# Designing a minibinder for a bacterial 2-amino-thiazoline-4-carboxylic acid hydrolase

Target hydrolase: MKDHKVESNKIADDLEPVSMYQMFARMFVALAKEVVDEFGEKGEEAIKRGVWKFGEERGKDIARRAHARGQKNDSDNYLVSYDMDRSDEFESVDSYGDGYVEQLFTRCVFASEFQKLGMEKYGMLYCEMIDPSIAYGFNPKLKCIHQKHFFTDNVCTFCFKMEEGE

Starting binder: QDLVGVSDDEFRRFRFAILAEAAARNSPDFRELLEIFRQFQRSTDPDEKLRYKRQFVDRLRSSDNADLLREFEAELQ

Structure prediction before any mutation:
């Protein structure tokens, strides 16, 4: 009978396989760094424009998902119609009010990966554009207020609020 | 006026802000405060909601985050 004693074969954390979300974050900042380092501010603007268009198309898809369920494109139906699958790599607390929803992220794999790589400068080009753009694509009147960010505050907070006009 | 006396919406935003700060501080009290918040959210009974408001404020007052209670109460002046 074999000895049931288990040998420890620890692999350093930076050598373990990564998730698809981690791979996405690594690819984004790798590309963003090359563009920014070569083209400076024009490179940053091009990346931000690309992130905005990407997010806007995602938002339109989220709106179609809400519509397919007979739901309005409002703050009550935004997060429940979202286009990303559930993952333990994100952790949030959501709080609904009249015409708005607040999100507190206590874990975000994108922010963590950008910080691990020391690539926050380039990761911010994604972070500052993506959530406002998705909200806009879902409904032009759905505003995204991003007050706290992982890079400065250890958490991210958002308020997605329906604009009521003047 | 104290925090228990504000509207449910004002209290909801207050608790969200407090949870955000507690999480930002890596506070050991965050999980308990979060659970009380979730119980408030799930409740549909006005008396039960009032009890959770009081429980949240009491727990906050006894925590390392009691300064946040004072800050928010000052804003109600």
């Amino acid at each position: 009978m074999k000895d049931h004693k288990v040998e420890s074969n620890k692999i350093a954390d930076d050598l373990e396989p990564v998730s698809m979300y981690q791979m996405f974050a690594r690819m984004f900042v790798a590309l963003a760094k090359e563009v920014v380092d070569e083209f400076g501010e024009k490179g940053e603007e091009a990346i931000k424009r690309g992130v905005w268009k990407f997010g806007e198309e995602r938002g339109k898809d989220i709106a179609r998902r809400a519509h397919a369920r007979g739901q309005k494109n409002d703050s009550d139906n935004y997060l429940v119609s979202y286009d990303m699958d559930r993952s333990d790599e994100f952790e949030s607390v959501d709080s609904y009010g009249d015409g708005y929803v607040e999100q507190l992220f206590t874990r975000c794999v994108f922010a963590s990966e950008f910080q691990k790589l020391g690539m926050e400068k380039y990761g911010m080009l994604y972070c500052e554009m993506i959530d406002p753009s998705i909200a806009y694509g879902f409904n032009p009147k759905l505003k995204c207020i991003h007050q706290k960010h992982f890079f400065t505050d250890n958490v991210c907070t958002f308020c997605f609020k329906m604009e009521e006009g003047e | 006026q104290d925090l228990v006396g504000v509207s449910d919406d004002e209290f909801r935003r207050f608790r969200f802000a407090i949870l955000a700060e507690a999480a930002a501080r890596n506070s050991p009290d965050f999980r308990e405060l979060l659970e009380i918040f979730r119980q408030f959210q799930r409740s549909t009974d006005p008396d039960e909601k009032l009890r959770y408001k009081r429980q949240f404020v009491d727990r906050l007052r006894s925590s390392d985050n009691a300064d946040l209670l004072r800050e928010f109460e000052a804003e109600l002046q």

All structures and binding outcomes here are computed, and none comes from an experiment.

## Helix 1 and the loop that follows it

Round 1. How does A24->P + R31->Q + R38->K, in binder helices 1 and 2, compare with the starting design?

Prediction: It ranks far lower. In the parent, the best design so far, A24 makes a backbone hydrogen bond to target N154, R38 grazes target V93, and R31 has no stable contact. The variant cannot be placed reliably on the target. Proline may distort helix 1, but the three mutations cannot be separated here.

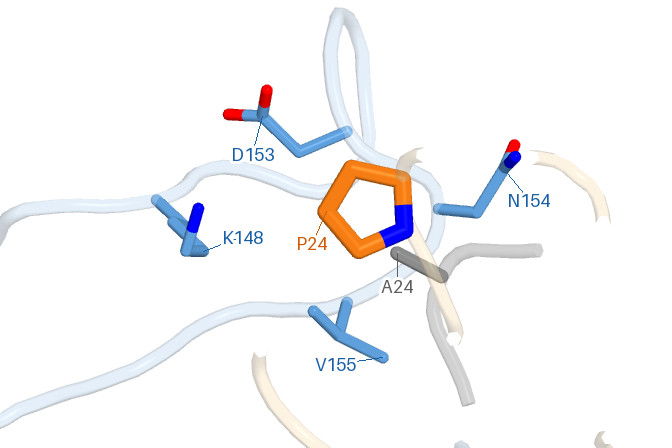
A24->P near target K148, D153, N154 and V155, with the old side chain gray, the new one orange and target residues blue. Dashes in these pictures mark polar contacts in a single prediction; a bond that most other predictions lack is treated as absent in the text.

Round 2. What follows from N26->Q + E75->A, in a loop and helix 4?

Prediction: This is a better predicted binder and becomes the parent. Binder N26 had no lasting contact, while the longer Q26 just reaches target N154. Position 75 stays off the interface, and binder R13 loses its salt bridge to target E102. These contacts do little to explain the gain.

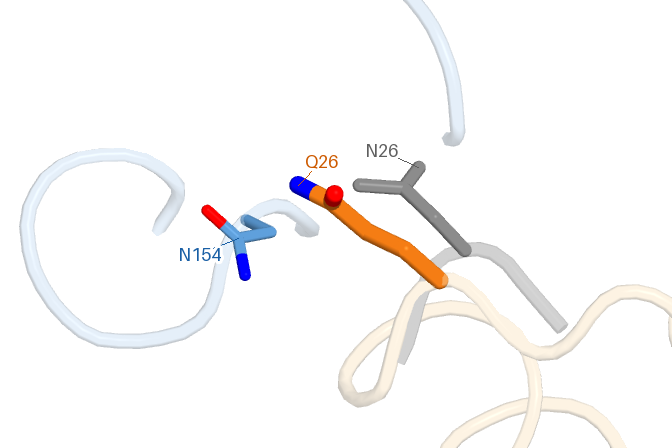
N26->Q beside target N154.

Round 3. How does E21->Y + A24->Y + L34->I fare across helices 1 and 2?

Prediction: It underperforms badly in silico, with no dependable binding arrangement. Tyrosine cannot reproduce the salt bridge from binder E21 to target K148, and a second ring may crowd the target loop at N154. Isoleucine also reshapes the side chain that rested on target V93. Any of these could contribute.

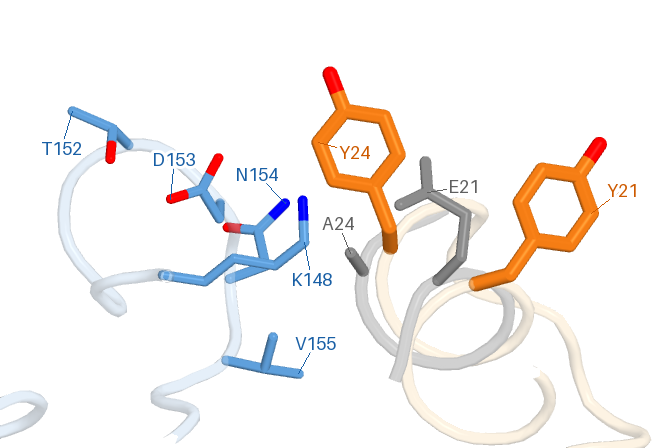
A24->Y and E21->Y near target K148 and the loop from T152 to V155.

Round 4. What does L19->R + A24->V + Q26->L do to helix 1 and the next loop?

Prediction: The combination is predicted to be very harmful, and the complex is too uncertain to read. Binder L19 lightly touched target L104, a hydrophobic neighbor that probably suits arginine poorly. Both positions facing target N154 also change: valine is less at home in a helix than alanine, and leucine lacks glutamine's polar amide.

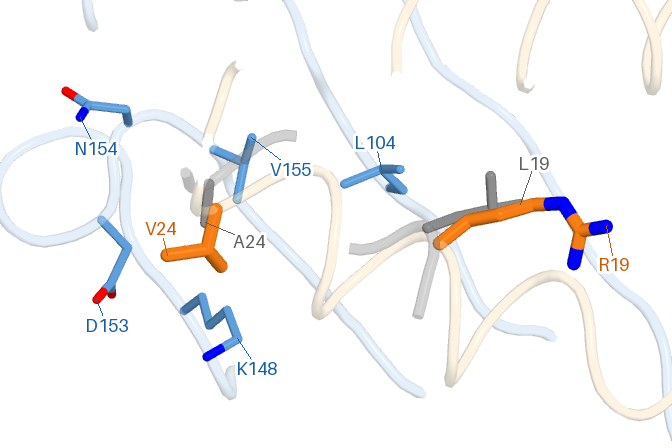
L19->R and A24->V near target L104, K148 and N154.

Round 5. Where does F16->R + L19->M + A24->N, all in helix 1, rank?

Prediction: It ranks far below the parent and has no reliable placement. Binder F16 lay across target S95, E102, Q103 and L104, covering the strands with a flat ring that flexible, charged arginine probably cannot replace. The simultaneous changes beside target L104 and N154 leave the cause open.

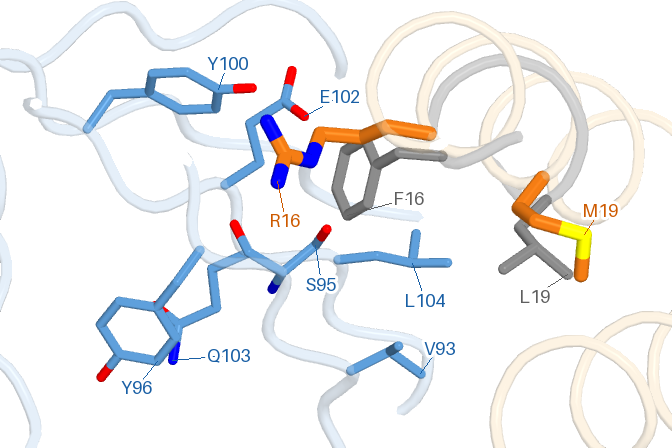
F16->R and L19->M laid onto the parent's pose, near target S95, E102, Q103 and L104.

## The face of the target's strands and the binder's periphery

Round 6. What happens with A20->V + R38->K + N65->F, in helix 1, helix 2 and a loop?

Prediction: The variant outperforms the parent in silico and replaces it. Binder A20 only brushed target L104, K148, V155 and T157, whereas V20 sits firmly against L104, K148 and T157. Binder A23 now rests on target L104 too. Position 38 gives up faint contact with target S92 and V93, and position 65 stays clear.

Valine's extra methyl groups plausibly fill a gap, though this mutation is not tested alone. The gain comes even as binder D9 and R13 stop packing on target Y100 and the salt bridge from binder E21 to target K148 drops out.

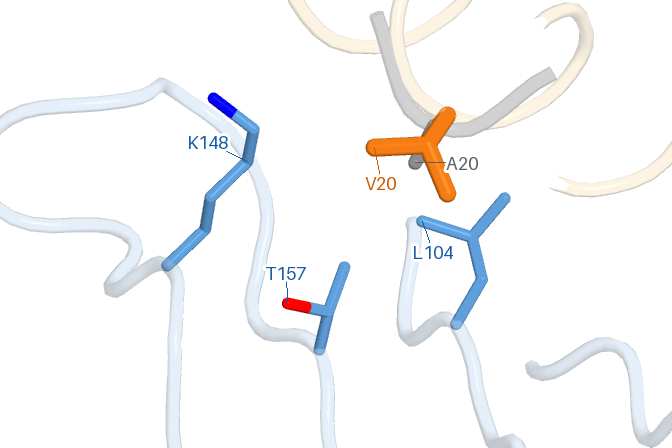
A20->V with target L104, K148 and T157.

Round 7. How does the new parent respond to L19->Y + A24->L in helix 1?

Prediction: The result is a much poorer predicted binder, without a trustworthy complex. Binder L19 skimmed target V93 and L104, and A24 met target N154 through its backbone. Both replacements are larger, so they may hold the helix away from the target.

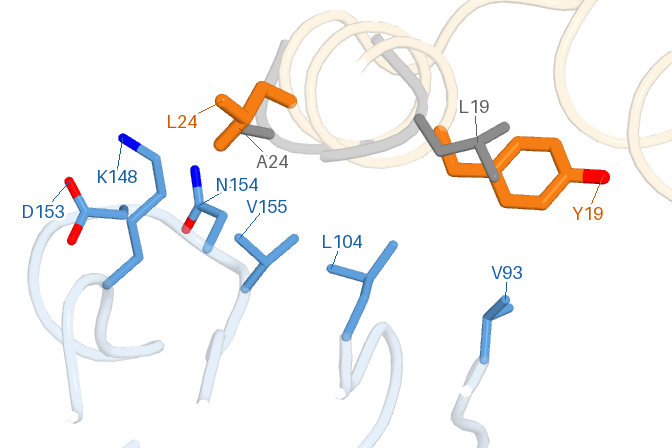
A24->L and L19->Y near target V93, L104, K148 and N154.

Round 8. What comes of G5->D + R31->Q + F72->Q, in the opening loop and helices 2 and 4?

Prediction: This design ranks higher and is carried forward. None of these positions holds a contact with the target before or after. Elsewhere, binder R12 settles against target G97 and binder R13 returns to target Y100, so any benefit is probably indirect. R31->Q and R38->K have now each appeared in an improved design, which points toward A24->P as the trouble in round 1.

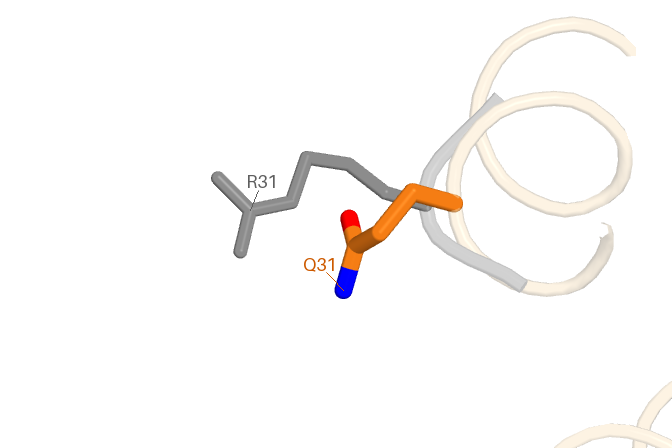
R31->Q, with no target residue near enough to draw.

## The target's N154 loop and V93

Round 9. How does A24->P + L34->M + L60->T, across helices 1 to 3, compare?

Prediction: It is far less likely to bind, by the model, and its position on the target is unresolved. The parent's contacts from A24 to target N154 and from L34 to target V93 are both at stake. Binder L60 has no regular target contact, but a smaller, polar threonine could weaken the binder's own fold.

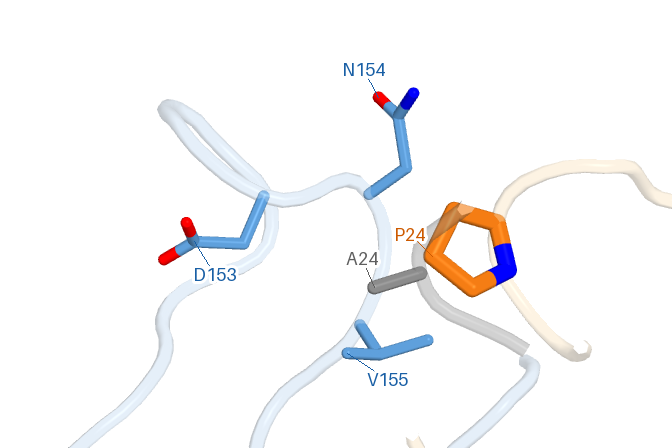
A24->P near target D153, N154 and V155.

Round 10. And A24->P + L34->M, with L60 retained?

Prediction: The pair is predicted to be strongly harmful. Binder P24 rests on target V155 in place of the hydrogen bond to N154. Binder M34 still covers target V93, now joined by binder F16. Farther along helix 1, D9 loses its hydrogen bond to target Y100, while R12 loses its bond to the backbone of target Y96 and its contact with G97. This suggests the helix has shifted.

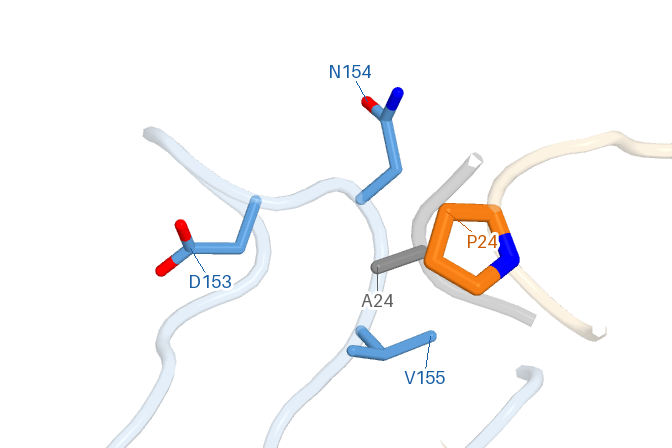
A24->P beside the target loop of D153, N154 and V155.

Round 11. What is the effect of E10->Q + A24->P + R59->A, in helices 1 and 3?

Prediction: The design ranks much lower. Positions 10 and 59 remain off the interface, and P24 keeps the backbone bond to target N154, presumably through its carbonyl, since proline has no amide hydrogen. Binder Q26 gains a bond to the backbone of target N154, and binder R12 bonds and packs with target S95. However, R12 leaves target G97, binder D9 loses its bond to target Y100, and binder R13 slips off that ring.

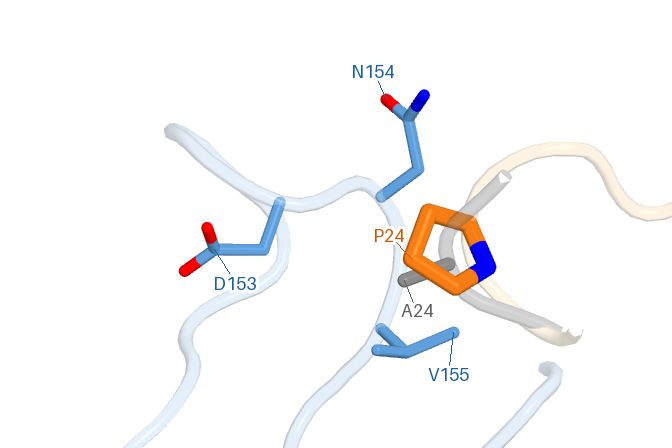
A24->P with target D153, N154 and V155.

Round 12. How does L34->M + R51->S, in helices 2 and 3, perform?

Prediction: It is a poorer predicted binder. Like leucine, binder M34 lies against target V93, and position 51 has no stable contact either way, so the contacts leave the loss unexplained. The drop is smaller than in round 10, consistent with proline adding a cost there.

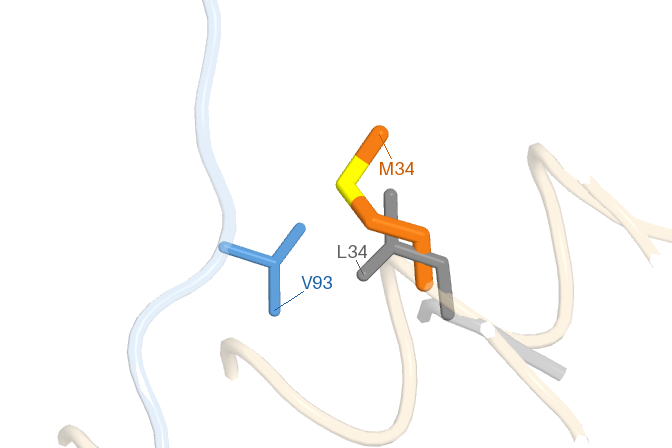
L34->M beside target V93.

Round 13. What about A24->P + S62->A, in helices 1 and 3?

Prediction: It underperforms by a wide margin in silico. Position 62 stays away from the target, and P24 retains the bond to target N154. Binder F16 adds packing on target V93 and D94, and binder A23 on target V155. Yet D9's bond to target Y100, R13's packing on it and R12's contact with target G97 vanish again. Proline may unsettle the far end of helix 1 even when its own bond survives.

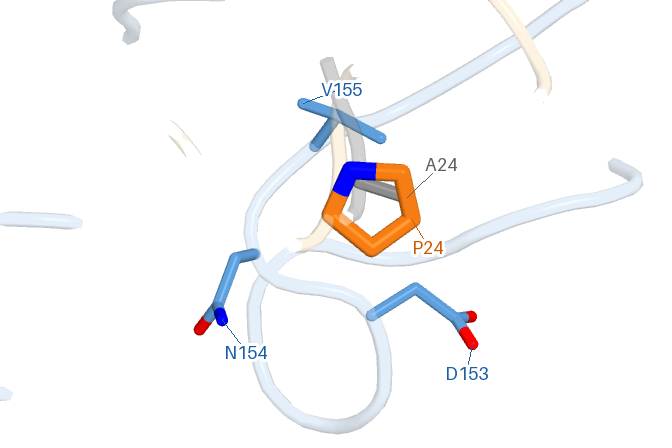
A24->P next to target D153, N154 and V155.

## The binder's aromatic side chains and the end of helix 1

Round 14. Where does A23->K + F37->A, in helices 1 and 2, leave the design?

Prediction: It becomes much less likely to bind, by the model, and no credible complex emerges. Binder A23 fitted against target L104, where a long, charged lysine is probably awkward. Alanine at 37 removes the ring that covered target V93. Either change could be responsible.

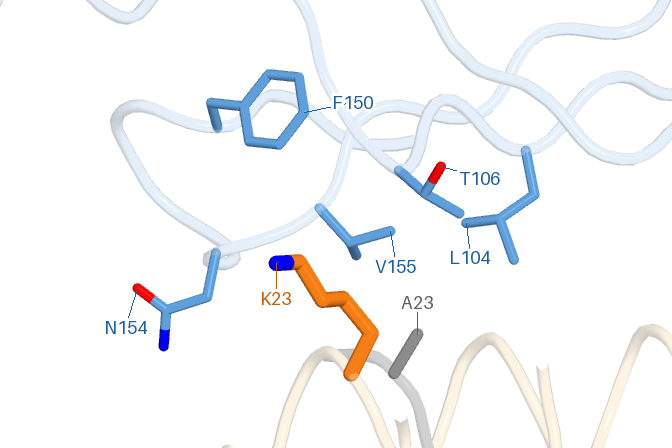
A23->K near target L104, T106, F150, N154 and V155.

Round 15. How does A24->R + F37->L fare in the same two helices?

Prediction: These mutations are predicted to be harmful. Binder R24 preserves the backbone bond to target N154 and adds packing on target K148 and D153, but brings its positive charge close to that of K148. Binder L37 loses the hold F37 had on target V93. Binder Q41 also loses its bond to the backbone of target D94, and binder R13 leaves target Y100. Repulsion and lost packing may both matter.

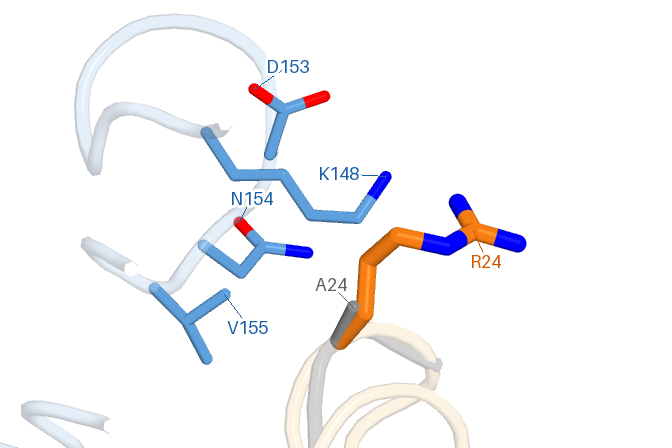
A24->R near target K148, D153, N154 and V155.

Round 16. What results from F16->Y + A23->K in helix 1?

Prediction: The variant ranks far lower, with no dependable fit to the target. Tyrosine adds a hydroxyl to the ring lying on target S95, E102, Q103 and L104, and lysine again replaces the alanine against L104. Round 14 shares both the lysine and the large loss, so F16->Y cannot be judged separately.

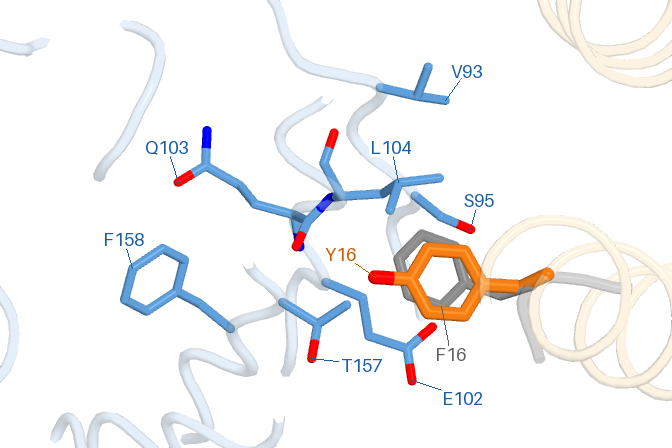
F16->Y near target V93, S95, E102, Q103 and L104.

## The whole interface

The best design comes from round 8 and carries G5->D + A20->V + N26->Q + R31->Q + R38->K + N65->F + F72->Q + E75->A. It is a far better predicted binder than the start, with a confidently modelled interface.

Final binder: QDLVDVSDDEFRRFRFAILVEAAARQSPDFQELLEIFKQFQRSTDPDEKLRYKRQFVDRLRSSDFADLLREQEAALQ

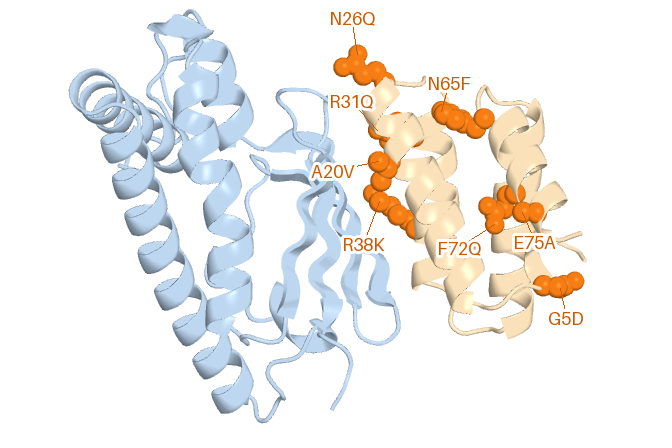
The final complex, with the target pale blue, the binder pale orange and side chains that differ from the start as orange spheres.

The predictions favor hydrophobic cover over the target's strands. Around target L104, that means binder F16 and F30, a compact valine at 20 and a small alanine at 23. Target V93 is best served by binder L34 and F37.

Polar contacts frame this patch. Binder D9 hydrogen-bonds to target Y100 while R13 packs on it, despite lying near the like charge of target K161. Binder R12 and Q41 bond to the backbones of target Y96 and D94, respectively. Binder E21 again pairs with target K148 in the final model, and binder A24 meets target N154 through its backbone.

The predictions favor keeping that alanine, since every design replacing it ranks lower, by a wide margin whenever proline is used. They also argue against lysine at binder position 23, a smaller side chain at 37, and replacing F16, L19 or L34. Every round combines mutations, so these preferences remain inferences.